# Substitutions in a minibinder against SufE

The target was the Fe-S metabolism protein SufE from the Bacteroidota/Chlorobiota group, and the starting design was a minibinder of 86 residues. All structures here were modelled, and every effect on binding was judged from how a prediction rated the interface, with nothing measured.

Target sequence: MASFLEKESDLESRFSRLPDWELKYKYIMSMGEKVGLLPPEEIVPDKLVQGCQSQVWLVAEPQHDKQGNVASIHYRTDSDSAITKGLAALVAGYYSGESPEDIVKQEPTFLSKLGLDTHLSPTRSNGLLAMVRQIKQLAVVAMS

Starting design: SRRRRRERRRRLREAKAHLLRLARRFYARRRAQARARFAGNPELRERALRAIRRHERRDVRMIRSIADDDAHDFDLREYPDVEYPR

Folding the sequences together gives this model.
Amino acid sequence: MASFLEKESDLESRFSRLPDWELKYKYIMSMGEKVGLLPPEEIVPDKLVQGCQSQVWLVAEPQHDKQGNVASIHYRTDSDSAITKGLAALVAGYYSGESPEDIVKQEPTFLSKLGLDTHLSPTRSNGLLAMVRQIKQLAVVAMS
Amino acid sequence: SRRRRRERRRRLREAKAHLLRLARRFYARRRAQARARFAGNPELRERALRAIRRHERRDVRMIRSIADDDAHDFDLREYPDVEYPR
Repeated sequence: MASFLEKESDLESRFSRLPDWELKYKYIMSMGEKVGLLPPEEIVPDKLVQGCQSQVWLVAEPQHDKQGNVASIHYRTDSDSAITKGLAALVAGYYSGESPEDIVKQEPTFLSKLGLDTHLSPTRSNGLLAMVRQIKQLAVVAMS
Repeated sequence: SRRRRRERRRRLREAKAHLLRLARRFYARRRAQARARFAGNPELRERALRAIRRHERRDVRMIRSIADDDAHDFDLREYPDVEYPR
């Protein structure tokens, strides 16, 4: 799996080449389309990210090693907004495939490196940070 | 230059059209899902379809407004919420 540094470098390089926010949103929304829809049985209240204005559903899928320990977590996500789904897919993809310990430690520095923290409204930025918090909470649960 | 400005506008129009196609595809899938999920309950189906249309109109409005303002002034606020103080 790619390290967080490799993921950040790749995202920064792809995002920085896009000269306008319209083109950046094309990239983001394309990511949301690629991840598809969650099945209806997962569009349920206990999968909702707390603290988001738009509804965002988040599912953690721990991957186990031969000893039965959680080696990594894959995150799947969905939303009731096409734009929000793209943003959620970006965050979920950033954290997916990493160990629970690394997920808990990793600050979401990519948000500021991509300019999302200053571009998005405070409400939207706080929603993405709420998603990061829940990603980390699910990683802590997976470790226990 | 004038040529560079025209090319940028063309590129942005194409990107905006692409964003609208992505949104239409997303909401078409959502409508299909709602129709299947609530096939036996017309009242719940109509409520779900109304909610989907509401979210679609908001996303479409946001996409269409990108070209009206500077790109870095773009605001993704969809619904205000008291949970996200500065």

The binder's first helix lay along the target from Asp20 to Leu38, with arginines forming salt bridges to target Asp20, Glu33 and Asp78. Between those charges, binder Leu12, Leu19, Leu22 and Phe26 packed against the surface. The second helix met target residues Asp80 to Ile83, and a long loop followed it.

Each step altered the parent, meaning the best design up to that point, and was compared with it. Substitutions always refer to the binder and were carried forward only where stated.

## Step 1: His72Pro/Pro80Val

Both positions lay in the long loop, where His72 grazed target His119 and Pro80 had no lasting partner. Predicted affinity decreased sharply, and the variant had no reliable pose. Adding one proline and removing another may have changed the loop's preferred shapes, but neither substitution could be blamed separately.

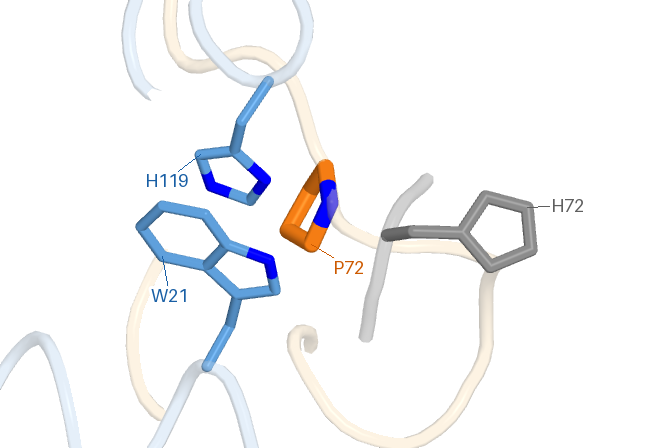
His72Pro, overlaid on the parent's pose near target Trp21 and His119, with the old side chain gray, the new one orange and target residues blue. Here and below, any dashes link polar atoms that lie close in one sampled model; the text follows the consensus of the predictions, so the two can differ.

## Step 2: Asp59Ser

Asp59, in the second helix, hydrogen-bonded to target Ser81 and the backbone of Ala82, and packed against Ser81 and Ile83. The substitution brought a large predicted loss, with no dependable placement of the binder. Serine is shorter and uncharged, so it probably could not replace a carboxylate accepting hydrogen bonds from this patch.

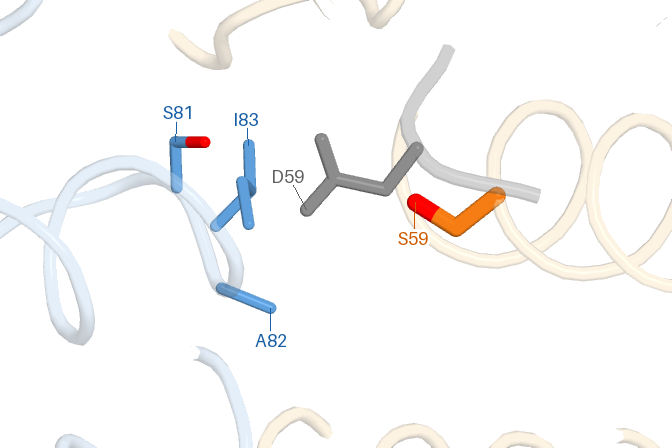
Asp59Ser beside target Ser81, Ala82 and Ile83.

## Step 3: Glu78Gln

Glu78 sat in the loop without a consistent target contact. The glutamine variant ranked lower, and its pose was uncertain. Removing the charge might have affected the loop itself, but the contacts offered no explanation.

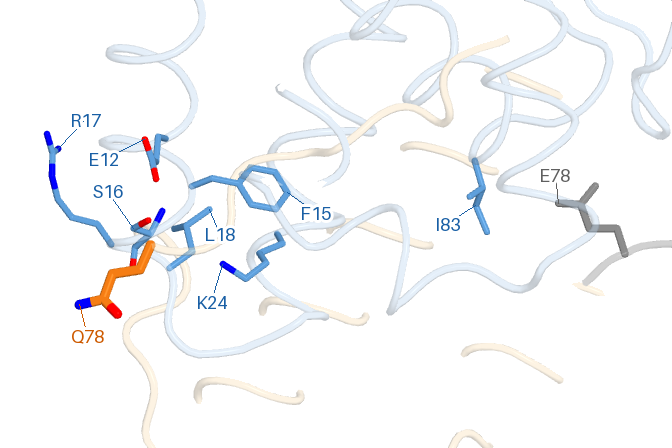
Glu78Gln, overlaid on the parent's pose, with target residues including Phe15, Arg17 and Lys24.

## Step 4: Arg29Tyr

Arg29, in the first helix, rested against target Leu37. With tyrosine the design came out far behind in the prediction and could not be placed with confidence. A rigid ring may have fitted poorly where a flexible chain could lie along the leucine while keeping a positive charge near target Glu33.

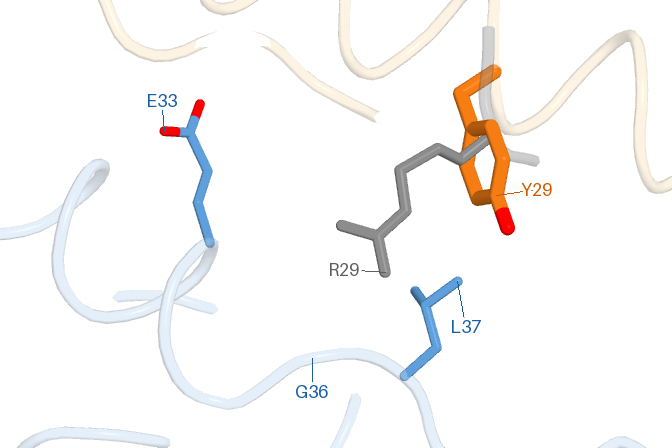
Arg29Tyr with target Glu33, Gly36 and Leu37.

## Step 5: Leu12Gly

Leu12, early in the first helix, packed against target Asp20 and Glu22. The glycine variant was expected to be a much weaker binder and had no trustworthy pose. Glycine removes the packing side chain and tends to destabilize helices, and either effect could have mattered.

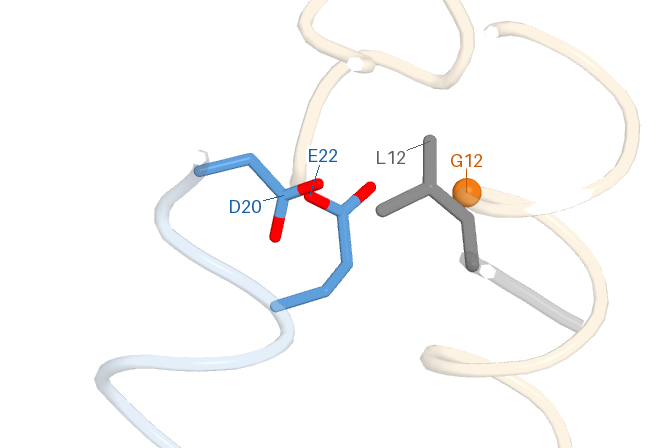
Leu12Gly next to target Asp20 and Glu22.

## Step 6: Met62Val

Met62, in the second helix, packed against target Ile83. Predicted affinity increased greatly, and the valine variant became the parent.

Val62 kept the same partner. Elsewhere, the backbone of binder Ala67 gained a hydrogen bond to target Glu22, while binder Gln33 lost its bond to the backbone of target Leu38. A compact, branched side chain may have let the helix settle more comfortably against the isoleucine.

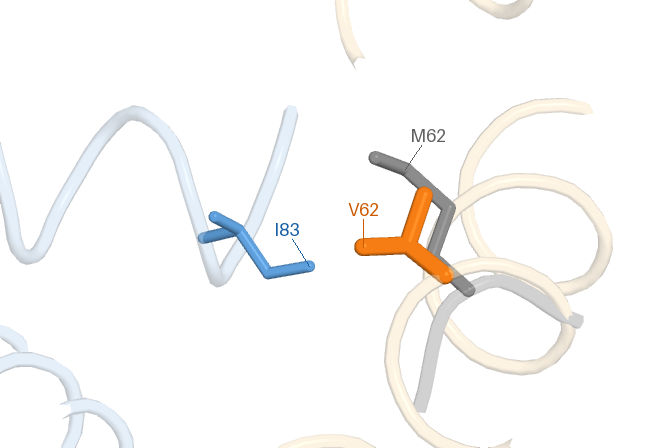
Met62Val against target Ile83.

## Step 7: Leu19Phe

Leu19 sat midway along the first helix, against target Tyr25, Lys26 and Met29. Phenylalanine ranked far lower and left the pose unresolved. The residue was still hydrophobic, so the likely difficulty was fitting a broad, flat ring into space that suited leucine.

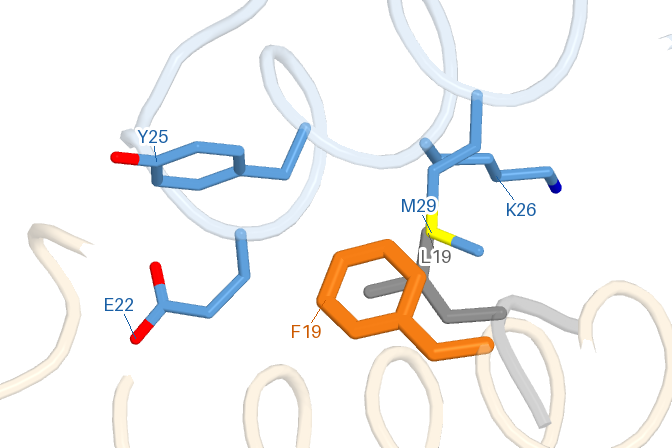
Leu19Phe among target Glu22, Tyr25, Lys26 and Met29.

## Step 8: Asp75Met

In this parent, loop residue Asp75 lay against target Arg124 and formed a salt bridge with it. The result was a predicted loss. Met75 packed on target His119 instead, and that contact apparently did not make up for the missing charge pair.

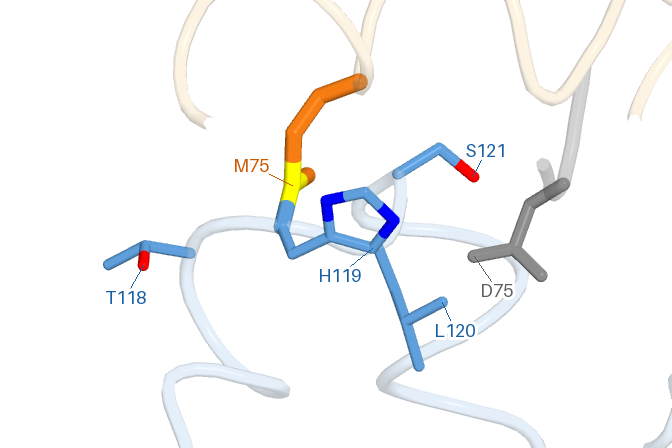
Asp75Met near target His119 and Ser121, with the parent overlaid on the variant's pose.

## Step 9: Leu19Glu

This step put an acid in place of the leucine that touched target Tyr25, Lys26 and Met29. Predicted affinity decreased steeply, and no convincing pose emerged. Although target Lys26 was nearby, burying a carboxylate against tyrosine and methionine was probably costly. Together with step 7, this suggested that the site selected for both shape and nonpolar character.

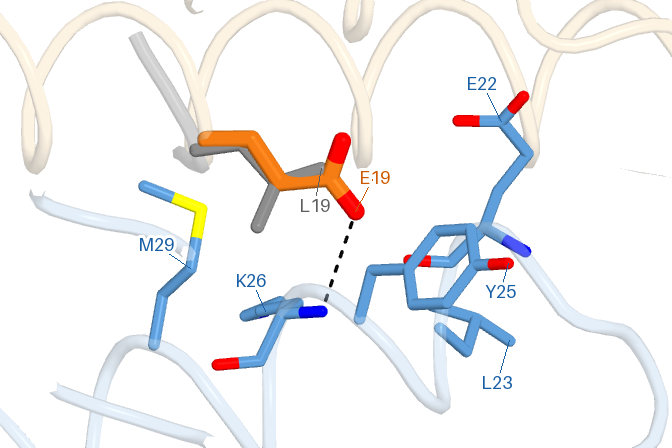
Leu19Glu with target Glu22, Tyr25, Lys26 and Met29.

## Step 10: Ile66Val

Ile66, just beyond the second helix, packed against target Trp21, Glu22 and Tyr25. Valine came out behind in the prediction. It reached the same residues, but with one carbon fewer it presumably filled the space less completely. Keeping the same neighbours did not guarantee an equally good fit.

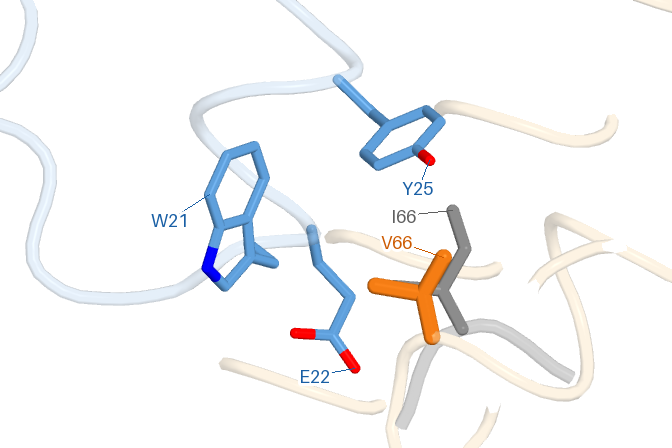
Ile66Val against target Trp21, Glu22 and Tyr25.

## Step 11: Phe26Tyr

Phe26, in the first helix, packed against target Asp80, Ser81, Ala82 and Lys85. The tyrosine variant was expected to be a weaker binder.

Tyr26 traded target Asp80 for Leu37 and hydrogen-bonded to the backbone of target Ser79. However, binder Arg11 and Ala15 lost touch with target Leu23, and the bond from binder Ala67 to target Glu22 disappeared. Accommodating the hydroxyl may have eased the far end of the interface away.

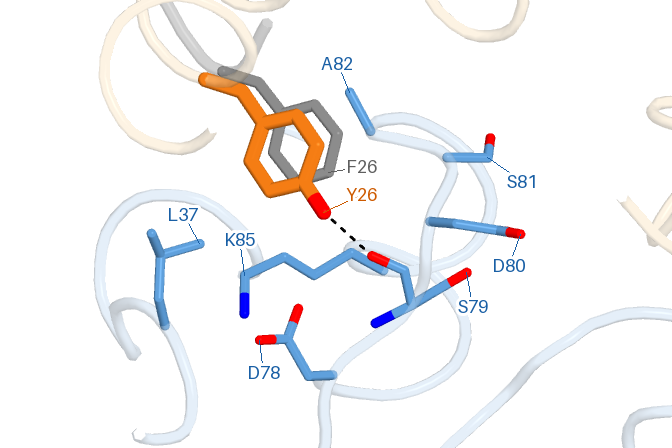
Phe26Tyr with target Leu37, Ser79, Asp80, Ser81, Ala82 and Lys85.

## Step 12: Leu22Ile

Leu22, in the first helix, lay against target Met29 and Glu33. The substitution gave a predicted gain and was carried forward alongside Val62. Ile22 kept both partners and also reached target Ser30. The two side chains are isomers, so branching closer to the backbone probably matched this surface better.

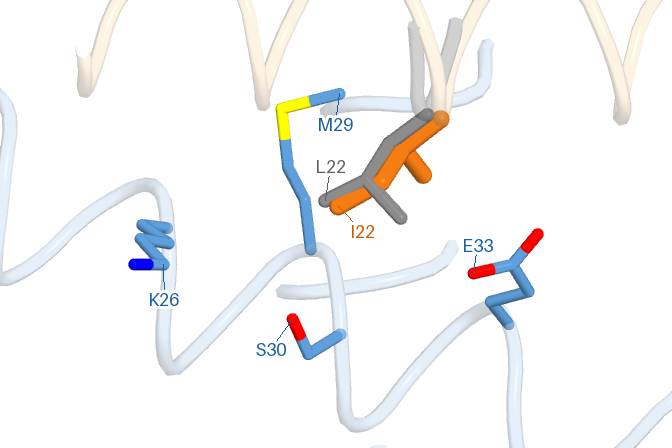
Leu22Ile beside target Lys26, Met29, Ser30 and Glu33.

## Step 13: Ala15Leu/Leu76Gln

Ala15, in the first helix, packed on target Glu22, while loop residue Leu76 only brushed target Gln53, Ser54 and Arg124. Together the substitutions ranked lower.

Leu15 added a contact with target Leu23, and Gln76 had no regular partner. The binder shifted, and its Leu12 left target Asp20. Extra bulk at position 15 could have displaced the helix, though the loop change might equally have been responsible.

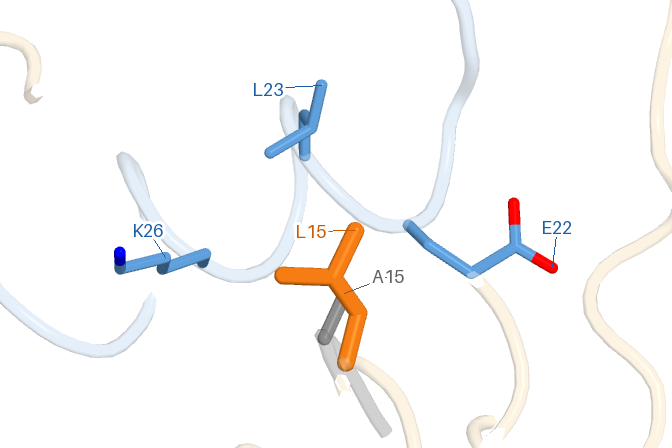
Ala15Leu near target Glu22, Leu23 and Lys26.

## Step 14: Ala23Asp/Ile66Phe

Ala23, in the first helix, lightly touched target Met29 and Ala82, and Ile66 lay against target Trp21, Glu22 and Tyr25. A large predicted loss followed, with no reliable pose. A charge beside nonpolar residues and an oversized ring were both plausible causes, and the paired change could not distinguish them.

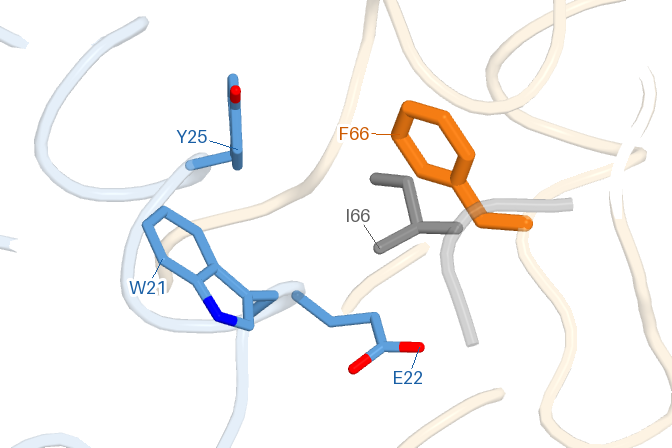
Ile66Phe with target Trp21, Glu22 and Tyr25.

## Step 15: Arg11Ala/Glu83Gln

Arg11, in the first helix, formed a salt bridge with target Asp20 and packed on target Leu23. Glu83, near the binder's C-terminus, had no stable contact. The pair came out ahead in the prediction, and both substitutions joined the parent.

Ala11 only skimmed target Leu23, whereas Gln83 packed on target Gln55. Binder Arg30 gained contact with target Leu37, and binder Gln33 met target Pro40 and recovered its bond to the Leu38 backbone. These contacts may have outweighed the lost salt bridge, but neither substitution could be credited alone.

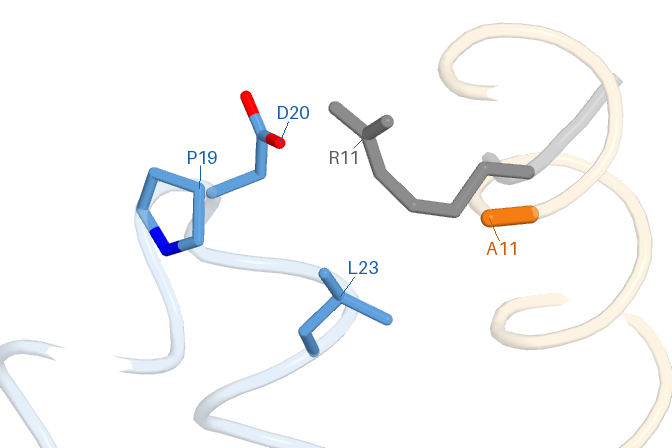
Arg11Ala near target Pro19, Asp20 and Leu23.

## Step 16: Gln83Leu

The newly introduced Gln83 rested against target Gln55. With leucine, predicted affinity decreased by a wide margin.

The pose moved, leaving Leu83 faintly touching target Lys26 and Ser30. Binder Asp59 gained a bond to the backbone of target Ile83, but the contacts binder Arg30 and Gln33 had gained in step 15 vanished, and binder Asp68 approached the like-charged target Glu22. A neutral, polar side chain seemed to hold the tail near target Gln55 better than leucine, or the earlier glutamate.

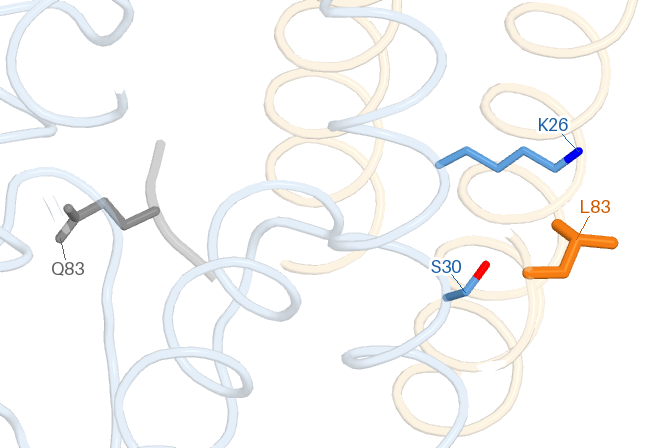
Gln83Leu near target Lys26 and Ser30, with the parent overlaid on the variant's pose.

## Step 17: Ile63His

Ile63, in the second helix, packed against target Met29. The histidine variant ranked much lower.

His63 still touched the methionine, but the binder shifted. Its Ala67 backbone regained a bond to target Glu22, while its Ala15 and Lys16 left that residue and its Arg30 left target Leu37. A polar ring probably fitted badly into the nonpolar cluster around target Met29.

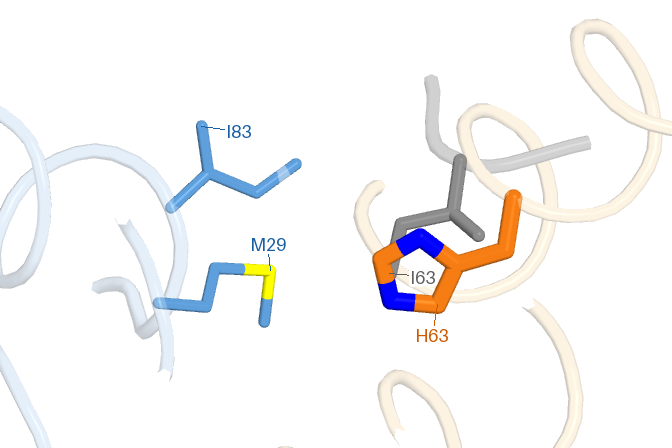
Ile63His beside target Met29 and Ile83.

## Step 18: Ile66Met

Ile66 again started against target Trp21, Glu22 and Tyr25. With methionine, predicted affinity was essentially unchanged, and the parent kept isoleucine. Met66 retained target Glu22 and Tyr25 but lost Trp21. Considered with the valine result, this suggested that sufficient nonpolar volume mattered more here than touching every neighbour.

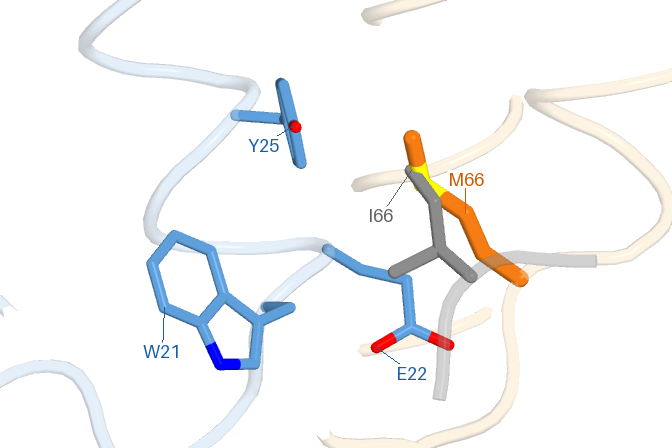
Ile66Met with target Trp21, Glu22 and Tyr25.

## Step 19: Leu12Met

Leu12 now packed against target Asp20, Glu22 and Leu23. Methionine came out behind in the prediction.

Met12 lost target Leu23. Although binder Asp59 gained a bond to the target Ile83 backbone, binder Ile22, Arg30 and Gln33 lost contacts with target Ser30, Leu37 and Leu38, respectively. Leucine's branched tip may have seated the helix in a way that neither methionine nor glycine could.

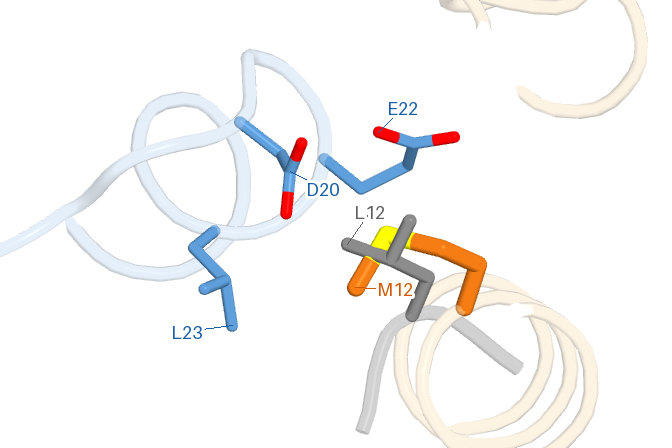
Leu12Met beside target Asp20, Glu22 and Leu23.

## The final design

The best design was the one from step 15, carrying Arg11Ala/Leu22Ile/Met62Val/Glu83Gln. It was expected to be a much stronger binder than the start, and its interface was predicted with confidence.

Final design: SRRRRRERRRALREAKAHLLRIARRFYARRRAQARARFAGNPELRERALRAIRRHERRDVRVIRSIADDDAHDFDLREYPDVQYPR

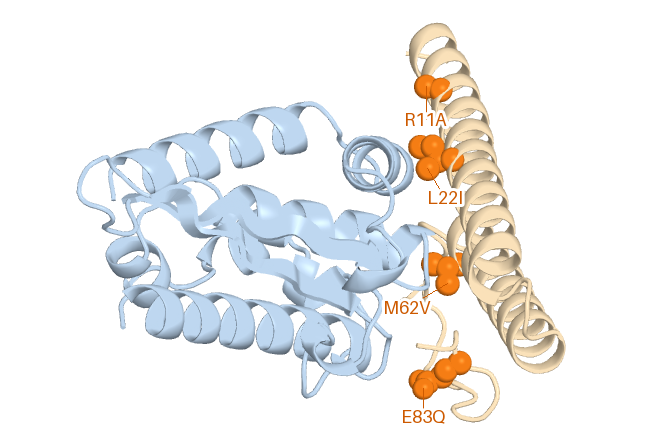
The final complex, with the target pale blue, the binder pale orange and side chains that differ from the start as orange spheres.

## What the target wants from a binder

The predictions favored closely fitted aliphatic side chains along the target helix from Trp21 to Glu33. On the binder, that meant leucine at 12 and 19, isoleucine at 22 and 63, and isoleucine or methionine at 66. Against the target's Asp80 to Lys85 stretch, they favored binder Phe26 without an added hydroxyl, a compact Val62, and Asp59 for hydrogen bonding.

Around that core, they preferred binder Arg29, which paired with target Glu33 in the final model, an acidic loop residue near target Arg124, and binder Gln83 against target Gln55. The salt bridge from binder Arg11 was dispensable, at least alongside Glu83Gln.

The changes to avoid, according to the predictions, were rings at binder positions 19, 29 and 63, a charge at 19, and shortened side chains at 12, 59 and 66. Even loop substitutions with little target contact could bring a predicted loss, and a new local contact was a poor bargain when the rest of the interface loosened.